Q: What chemical problem does this site pose?

A: The target is an archaeal HEPN domain-containing protein. The site is a mostly helical surface where a tryptophan, isoleucines and alanines lie among polar and charged side chains. A binder has to cover the greasy parts while accommodating neighbours that prefer water or a polar partner. All structures and binding outcomes here are computed predictions, not laboratory measurements.

Q: The target sequence is: MRDVSEYLVFVERARRAEKAFKILWKNGLYEDALSRGYYAIIHLCFAILIKNDLTIPKTHAGLIAKLWQCRKDLKLDEKTIKSISRIQSLRESSDYGVVPTITEDDLKVVEEVIRNLKEVLGC

The starting design, a 64-residue minibinder, is: SLADEYEALMFELIDILEELNEKVDELEEEGVEEAGEIQEIVDRSFFRDFNFLMDAREEAKANA

Computed backbone of the complex, before any changes:
């Protein structure tokens, strides 16, 4: 059985990453902002899983699969899960040296996902 | 419905991911150096197909 304080560690990690995401975005560093925003998203997802007494998968693909399988119990809408999967694909393309242009709209999607995940958590 | 068929394919994709992850876990336990590279291929393939199926399902629902 997981300790309630365990999920709060992930919420705090996400909060710090979100702060960095906003600073990087404001300063025009879109690729870096995407990276920090994605980190915030992933840790909010971990917090949601732990709060609901679910295990954290080893991989990001496993995370998406778990979110989809459990979406009704977690109260996650399909659009949020779709957006997370898209953000992961965009981040991975950037990581292997083929750099897509990260747009303002991409970062707005990250911001919306963060907001929705916080709402699910009650924070 | 067509949207339901796409969702069924998404669950089949998840089943495949779970089987592949199990095989990669076995390679990691055996100390196979390539396990990490294989995991990256598995993950990339999953996201490509999952993204496609999500788009297809959304479009099917919009056109229903």
């Amino acid at each position: 059985m997981r300790d309630v304080s365990e999920y709060l560690v992930f919420v705090e990690r996400a909060r710090r990453a979100e702060k960095a995401f906003k600073i990087l975005w404001k300063n025009g560093l879109y690729e870096d902002a995407l990276s920090r925003g994605y980190y915030a998203i992933i840790h909010l997802c971990f917090a949601i899983l732990i709060k609901n007494d679910l295990t954290i998968p080893k991989t990001h693909a496993g995370l998406i699969a778990k979110l989809w399988q459990c979406r009704k119990d977690l109260k996650l809408d399909e659009k949020t899960i779709k957006s997370i999967s898209r953000i992961q694909s965009l981040r991975e393309s950037s990581d292997y040296g083929v750099v897509p242009t990260i747009t303002e709209d991409d970062l707005k999607v990250v911001e919306e996902v963060i907001r929705n995940l916080k709402e699910v958590l009650g924070c | 419905s067509l949207a339901d068929e796409y969702e069924a394919l998404m669950f089949e994709l998840i089943d495949i991911l779970e089987e592949l992850n199990e095989k990669v876990d076995e390679l990691e336990e055996e100390g196979v150096e390539e396990a990490g590279e294989i995991q990256e291929i598995v993950d990339r393939s999953f996201f490509r197909d999952f993204n496609f199926l999500m788009d297809a399902r959304e479009e099917a629902k919009a056109n229903a």

The first step puts histidine in place of the binder's Asn21, which sits in helix 1 and only grazes the target's Thr59. What happens?

A: Computed binding stays about the same, so the starting design is kept. The histidine rests against Thr59, but the binder's Phe50 and Asn51 lose some packing, which may offset the gain.

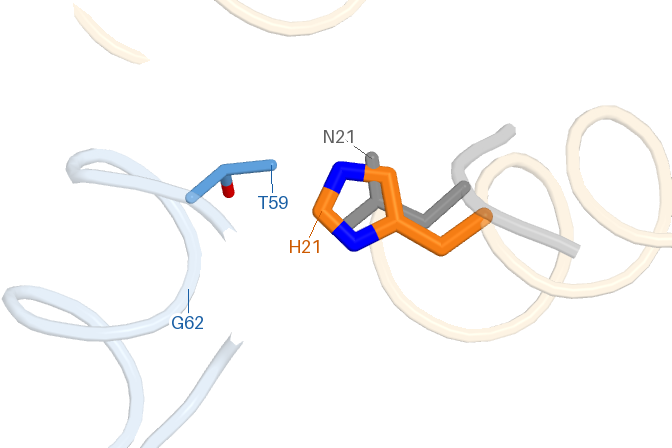
Histidine in place of Asn21 near the target's Thr59 and Gly62, with the old side chain gray, the new one orange and target residues blue, as in all the close-ups. Throughout, dashed lines are the polar contacts of just the one model drawn; the discussion ignores those that don't recur across predictions.

Q: Met10, also in helix 1, lies against the target's Trp68. What about isoleucine in place of Met10?

A: Computed binding goes up, and this becomes the best design so far. Isoleucine touches the same tryptophan, so the contacts alone do not explain the gain. A compact, less flexible side chain may pay a smaller price for settling against the ring.

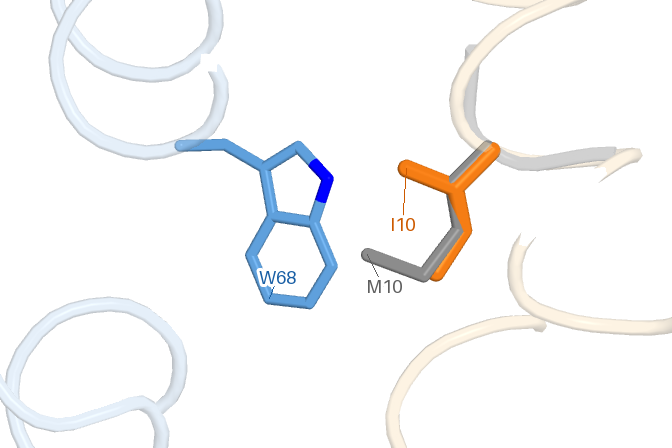
Isoleucine in place of Met10, beside the target's Trp68.

Q: Next come methionine in place of Phe11 and tyrosine in place of Arg57. Phe11 contacts the target's Trp68 and Gln69. Arg57, in helix 2, forms a salt bridge with the target's Glu78 but sits near its Arg71.

A: The pair sends computed binding up, and both mutations are carried forward. Met11 hardly reaches the target, whereas Tyr57 lies against Trp68 and Glu78 and hydrogen-bonds to the latter. The binder's Glu58 also gains packing with the target's Lys82. Tyrosine plausibly helps by removing charge repulsion while keeping a polar partner, but neither mutation is tested alone.

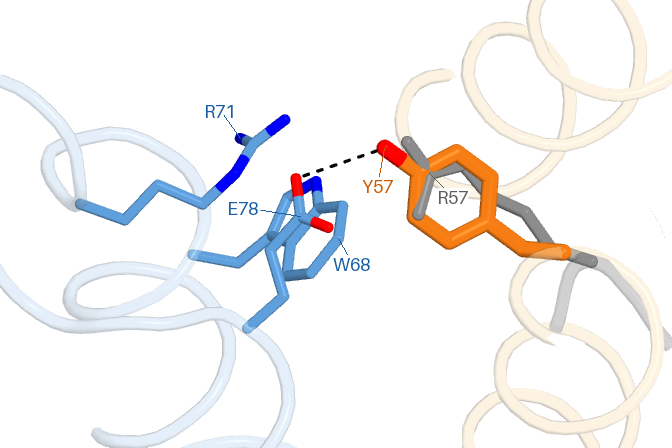
Tyrosine in place of Arg57, with the target's Trp68, Arg71 and Glu78.

Q: In helix 1, Ile14 touches the target's Ala65, Trp68 and Gln69, and Glu18 hydrogen-bonds to Gln69. How do phenylalanine in place of Ile14 and asparagine in place of Glu18 fare together?

A: Computed binding goes down, and neither is kept. Phe14 reaches the same three residues, Asn18 has no lasting contact, and the binder's Asp43 comes away from the target's Ala61. Either the bulkier ring or the missing hydrogen bond could be responsible.

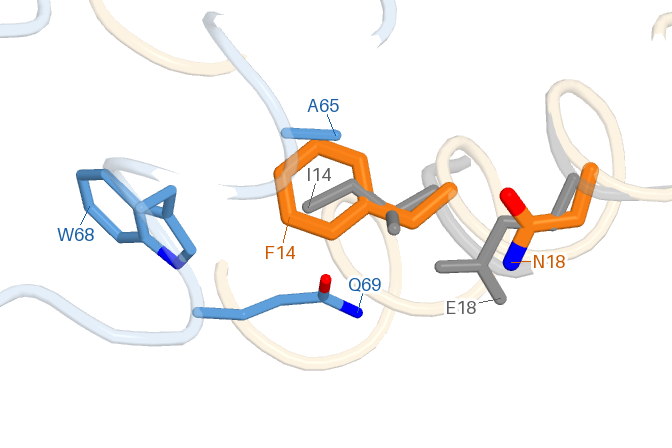
Phenylalanine in place of Ile14 and asparagine in place of Glu18, with the target's Ala65, Trp68 and Gln69.

Q: Glu58, in helix 2, leans on the target's Lys82 and forms a salt bridge with it. What does lysine in place of Glu58 do?

A: It takes computed binding down, so the glutamate stays. The lysine finds a salt bridge with the target's Glu78, yet still lies against Lys82. Replacing an attractive pair with two neighbouring positive charges probably costs more than the new bridge returns.

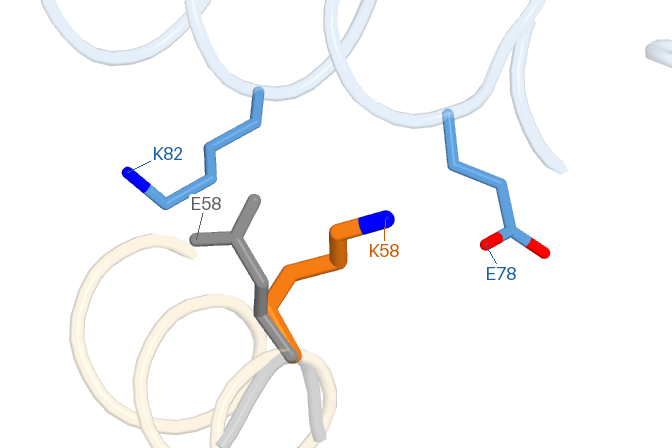
Lysine in place of Glu58, with the target's Glu78 and Lys82.

Q: And threonine in place of Asn51, a helix 2 residue that hydrogen-bonds to the target's Ser85 and Ser89?

A: Here computed binding goes down, and Asn51 is retained. Threonine only brushes the target's Ser85 and Arg86, and both hydrogen bonds disappear. Its hydroxyl is probably too close to the backbone to stand in for the amide, which can both donate and accept hydrogen bonds farther out.

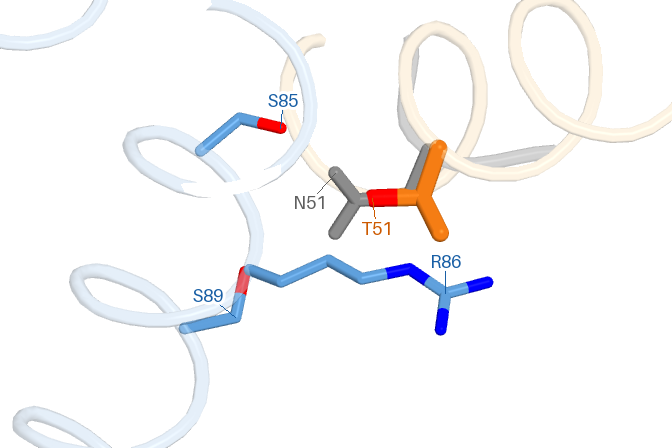
Threonine in place of Asn51, with the target's Ser85, Arg86 and Ser89.

Q: What about aspartate in place of Glu18, the hydrogen-bond partner of the target's Gln69?

A: Computed binding is essentially unchanged, and the best design so far stands. One carbon shorter, aspartate scarcely reaches Gln69. The hydrogen bond seems to be worth little, perhaps because water can replace it.

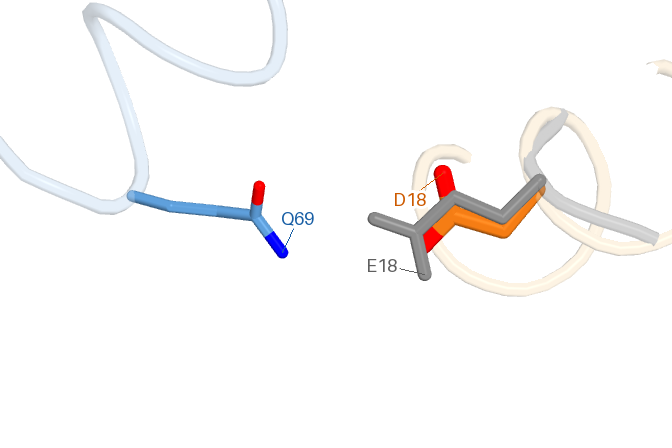
Aspartate in place of Glu18, near the target's Gln69.

Q: Phe50, in helix 2, sits among the target's Ile64, Trp68, Ile81 and Ser85. Suppose there is arginine in place of Phe50.

A: Computed binding goes down sharply, and the mutation is dropped. The prediction no longer settles on a reliable complex, so there are no new contacts to read. The likely trouble is that a charged group would have to give up water to enter a largely hydrophobic patch.

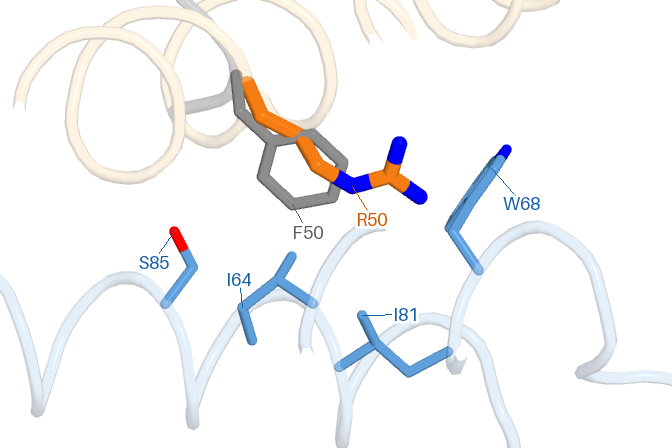
Arginine in place of Phe50, laid onto the earlier design's pose, with the target's Ile64, Trp68, Ile81 and Ser85.

Q: One turn back along that helix, Phe46 covers the target's Ala61 and Ile64. How does leucine in place of Phe46 fare?

A: Computed binding goes a long way down, so Phe46 stays. Again no trustworthy arrangement emerges. Leucine is hydrophobic too, which suggests that the ring's size or flat shape matters, either against the target or in holding the binder's helices together.

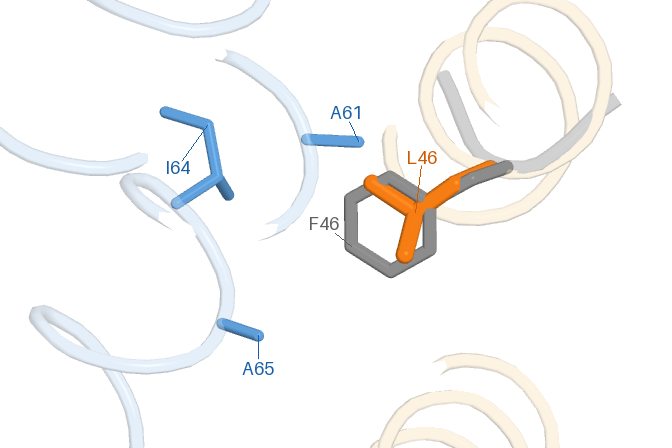
Leucine in place of Phe46, with the target's Ala61, Ile64 and Ala65.

Q: Its neighbour Phe47 spans the target's His60, Ala61, Ile64, Ser85 and Gln88. What happens with leucine in place of Phe47?

A: The variant is set aside, as computed binding goes down. Leucine contacts the target's Ser85, Gln88 and Ser89 but lets go of His60, Ala61 and Ile64. The ring apparently bridges two target helices, and the smaller side chain reaches only one.

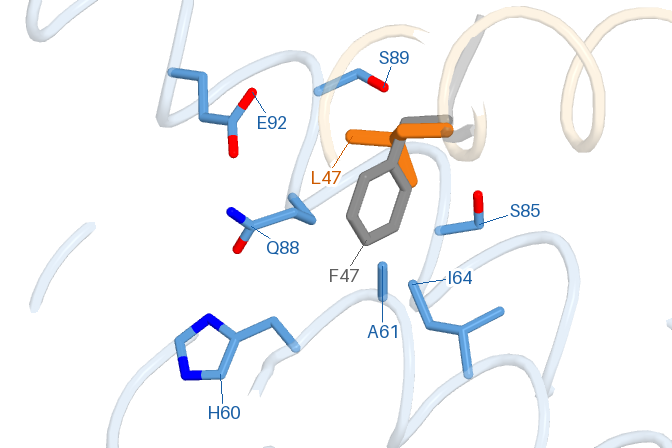
Leucine in place of Phe47, with the target's His60, Ala61, Ile64, Ser85, Gln88, Ser89 and Glu92.

Q: The binder's Ile10 rests on the target's Trp68. What about tyrosine in place of Ile10?

A: Computed binding goes down steeply, and isoleucine remains. Tyrosine still touches Trp68, and a few contacts appear, including a hydrogen bond from the binder's Glu7 to that tryptophan. However, the binder's Tyr57 loses both its packing on Trp68 and its hydrogen bond to Glu78, while Asp55 loses its salt bridge to the target's Lys82. The large ring seems to disturb how helix 2 sits.

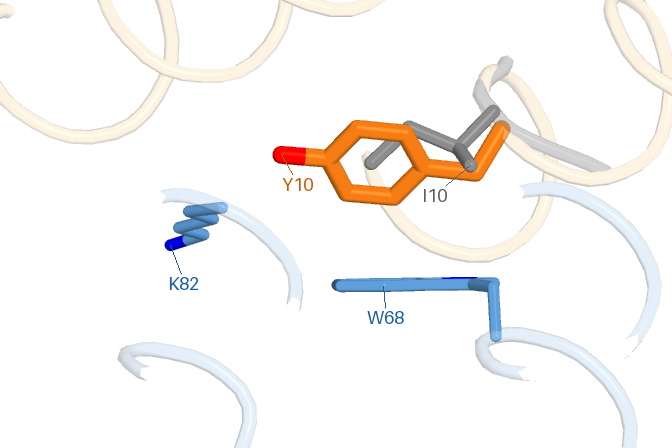
Tyrosine in place of Ile10, with the target's Trp68 and Lys82.

Q: Now the step is phenylalanine in place of Ile14 alone, where the isoleucine meets the target's Ala65, Trp68 and Gln69.

A: Down goes computed binding, and Ile14 is kept. The ring has the same three partners, but the binder's Glu18 loses its bond to Gln69 and Asp43 leaves the target's Ala61. This mutation could therefore account for the earlier paired result by itself, perhaps because its bulk wedges the surfaces apart.

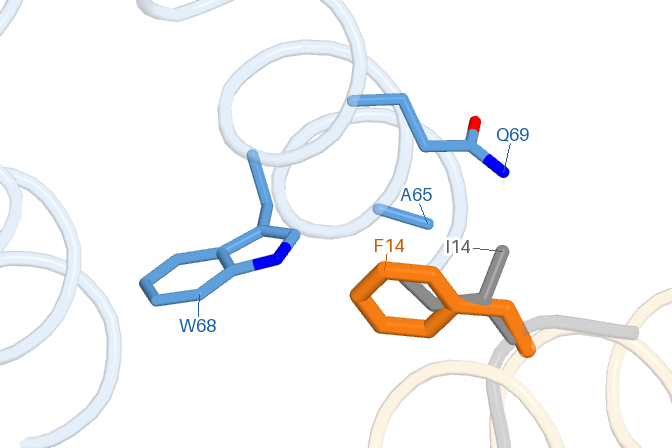
Phenylalanine in place of Ile14, with the target's Ala65, Trp68 and Gln69.

Q: What about phenylalanine in place of Asn51, the binder's link to the target's Ser85 and Ser89?

A: Computed binding goes down by a wide margin, so the asparagine stays. The ring lies against the target's Lys82 and Arg86 and offers the serines no hydrogen bonds. Threonine loses those bonds too, which points to their importance, and the ring's bulk may add a further penalty.

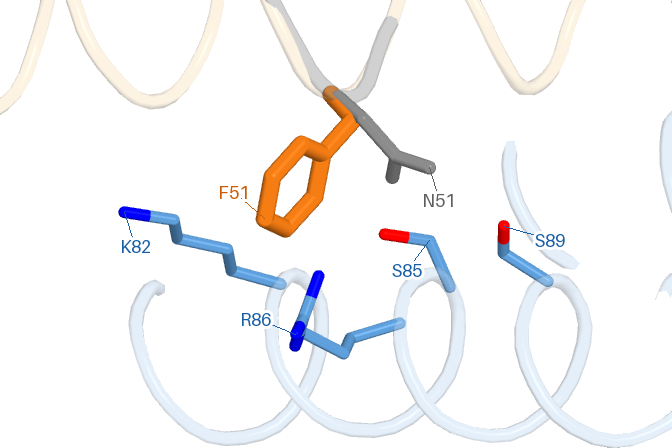
Phenylalanine in place of Asn51, with the target's Lys82, Ser85, Arg86 and Ser89.

Q: And asparagine in place of Ile14, against the target's Ala65, Trp68 and Gln69?

A: With that mutation computed binding goes down, and it is not adopted. Of the three partners only Ala65 remains, and the binder's Glu18 loses its hydrogen bond. Taken with the phenylalanine result, this suggests that the position needs a hydrophobic side chain of moderate size.

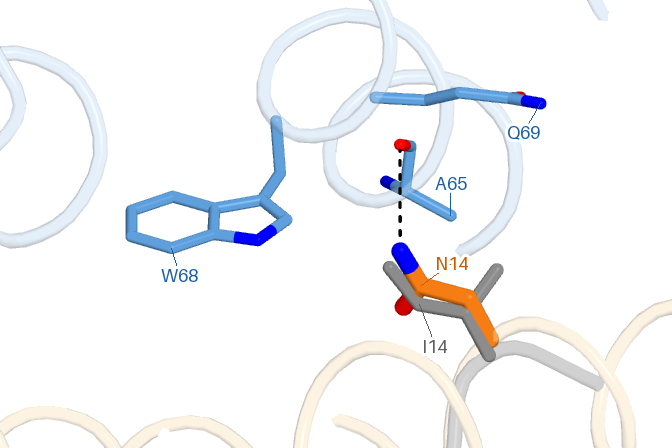
Asparagine in place of Ile14, with the target's Ala65, Trp68 and Gln69.

Q: This step combines phenylalanine in place of Ile14 with glutamine in place of Phe47. The isoleucine contacts the target's Ala65, Trp68 and Gln69, while Phe47 stretches from His60, Ala61 and Ile64 across to Ser85 and Gln88.

A: Computed binding goes far down, and both are discarded. The binder has no dependable placement on the target. Phe14 alone does less damage, so losing the ring at position 47 probably adds to it, although glutamine is not tested separately.

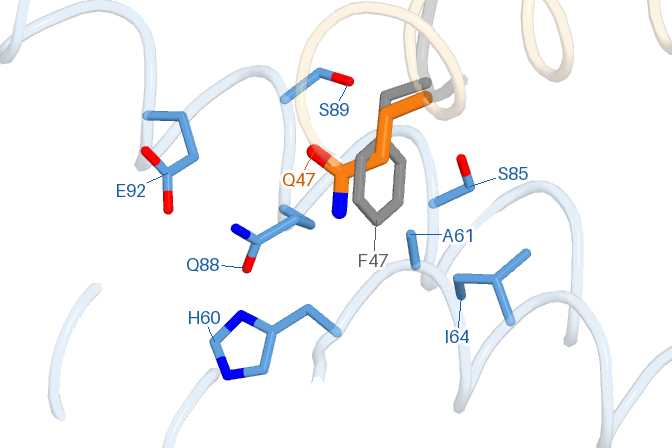
Glutamine in place of Phe47, with the target's His60, Ala61, Ile64, Ser85, Gln88, Ser89 and Glu92.

Q: Asp49, in helix 2, makes no persistent contact with the target. What does tyrosine in place of Asp49 do?

A: Computed binding goes up, making this the best design so far. The tyrosine has no lasting target contact either, so the interface does not explain the result. Aspartate is a poor helix former, and replacing it may steady the stretch carrying Phe46, Phe47 and Phe50, but that is conjecture.

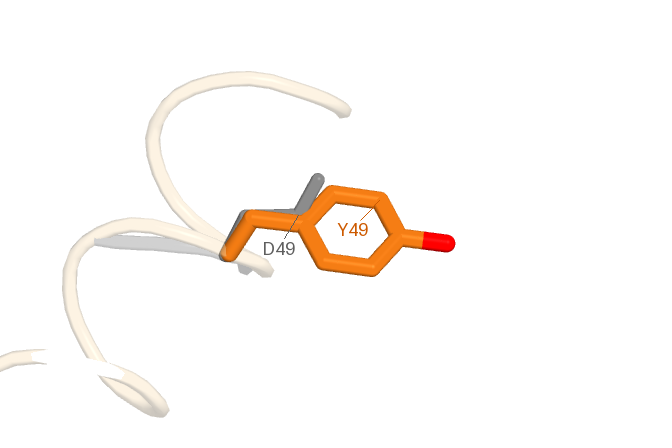
Tyrosine in place of Asp49, with no target residue close enough to be drawn.

Q: What about lysine in place of Glu18, reversing the charge on the residue that hydrogen-bonds to the target's Gln69?

A: Computed binding barely moves, and the glutamate is left in place. Lysine also hydrogen-bonds to Gln69, while the binder's Met11 gains contact with Gln69 and Asp43 loses contact with Ala61. A neutral glutamine can partner either charge, which may explain the tolerance.

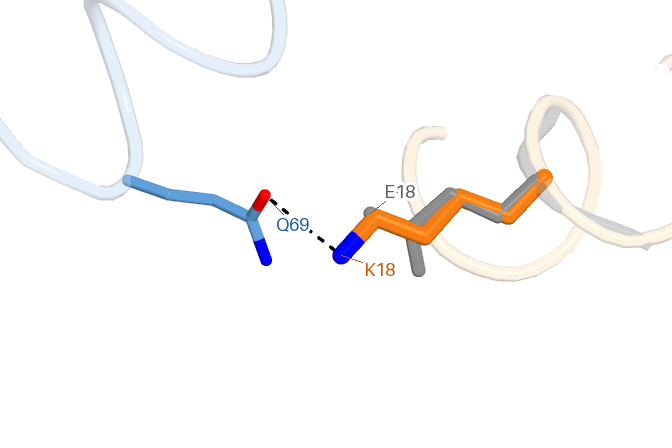
Lysine in place of Glu18, beside the target's Gln69.

Q: Glu28, in helix 1, forms a salt bridge with the target's Lys58, and Met54, in helix 2, lies against the target's Trp68 and Lys82. What comes of glycine in place of Glu28 with glutamate in place of Met54?

A: Together they drive computed binding down heavily, and neither is carried forward. Glycine gives up the salt bridge and may loosen the helix. Glu54 keeps the methionine's partners but brings a negative charge close to the target's Glu78. Either mutation could hurt, and their shares cannot be separated.

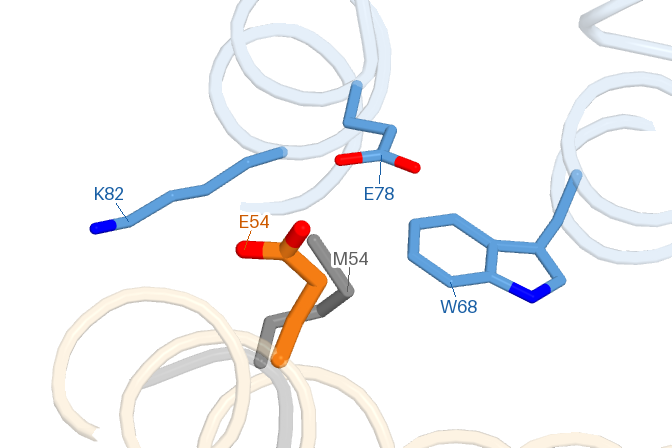
Glutamate in place of Met54, with the target's Trp68, Glu78 and Lys82.

Q: With Tyr49 now present, how does asparagine in place of Ile14 fare? The isoleucine still touches the target's Ala65, Trp68 and Gln69.

A: As before, computed binding goes down and isoleucine stays. Asn14 holds only Ala65, and the binder's Glu18 again loses its hydrogen bond. The repeat supports the inference that a small polar side chain covers this patch poorly.

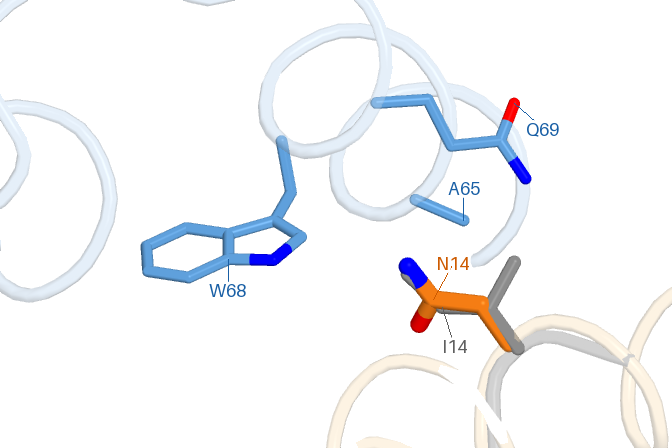
Asparagine in place of Ile14 in the design carrying Tyr49, with the target's Ala65, Trp68 and Gln69.

Q: Which design is best overall?

A: The one with isoleucine in place of Met10, methionine in place of Phe11, tyrosine in place of Asp49 and tyrosine in place of Arg57. Its computed binding is far above that of the starting design, and its interface is predicted with confidence.

Its sequence is: SLADEYEALIMELIDILEELNEKVDELEEEGVEEAGEIQEIVDRSFFRYFNFLMDAYEEAKANA

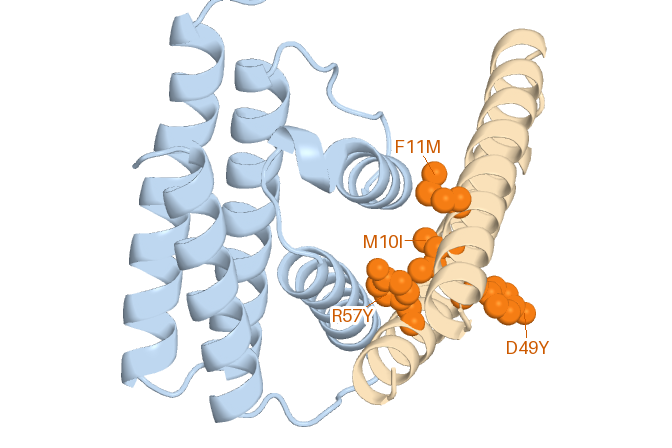
The whole final complex, with the target pale blue, the binder pale orange and the side chains that differ from the start as orange spheres.

Q: What does this target want from a binder?

A: The predictions favor an aromatic core on helix 2, with Phe46, Phe47 and Phe50 surrounding the target's Ile64 and reaching Ala61, Trp68 and Ser85. On helix 1 they favor medium-sized hydrophobic side chains, Ile10 and Ile14, against the target's Trp68.

Around that core, they favor Asn51 for the target's Ser85 and Ser89, and an acidic residue at binder position 58 for the target's Lys82. Tyr57 and Met54 appear to suit the area around the target's Trp68 and Glu78, though that evidence comes only from paired mutations. Tyr49 is favored without touching the target, and binder positions 18 and 21 tolerate the changes tried.

The predictions argue against leucine at binder positions 46 and 47, arginine at 50, aromatic rings at 10, 14 and 51, and a small polar residue at 14. They also caution against giving up the hydrogen bonds to the two serines, or placing like charges beside the target's Lys82 and, less certainly, Glu78.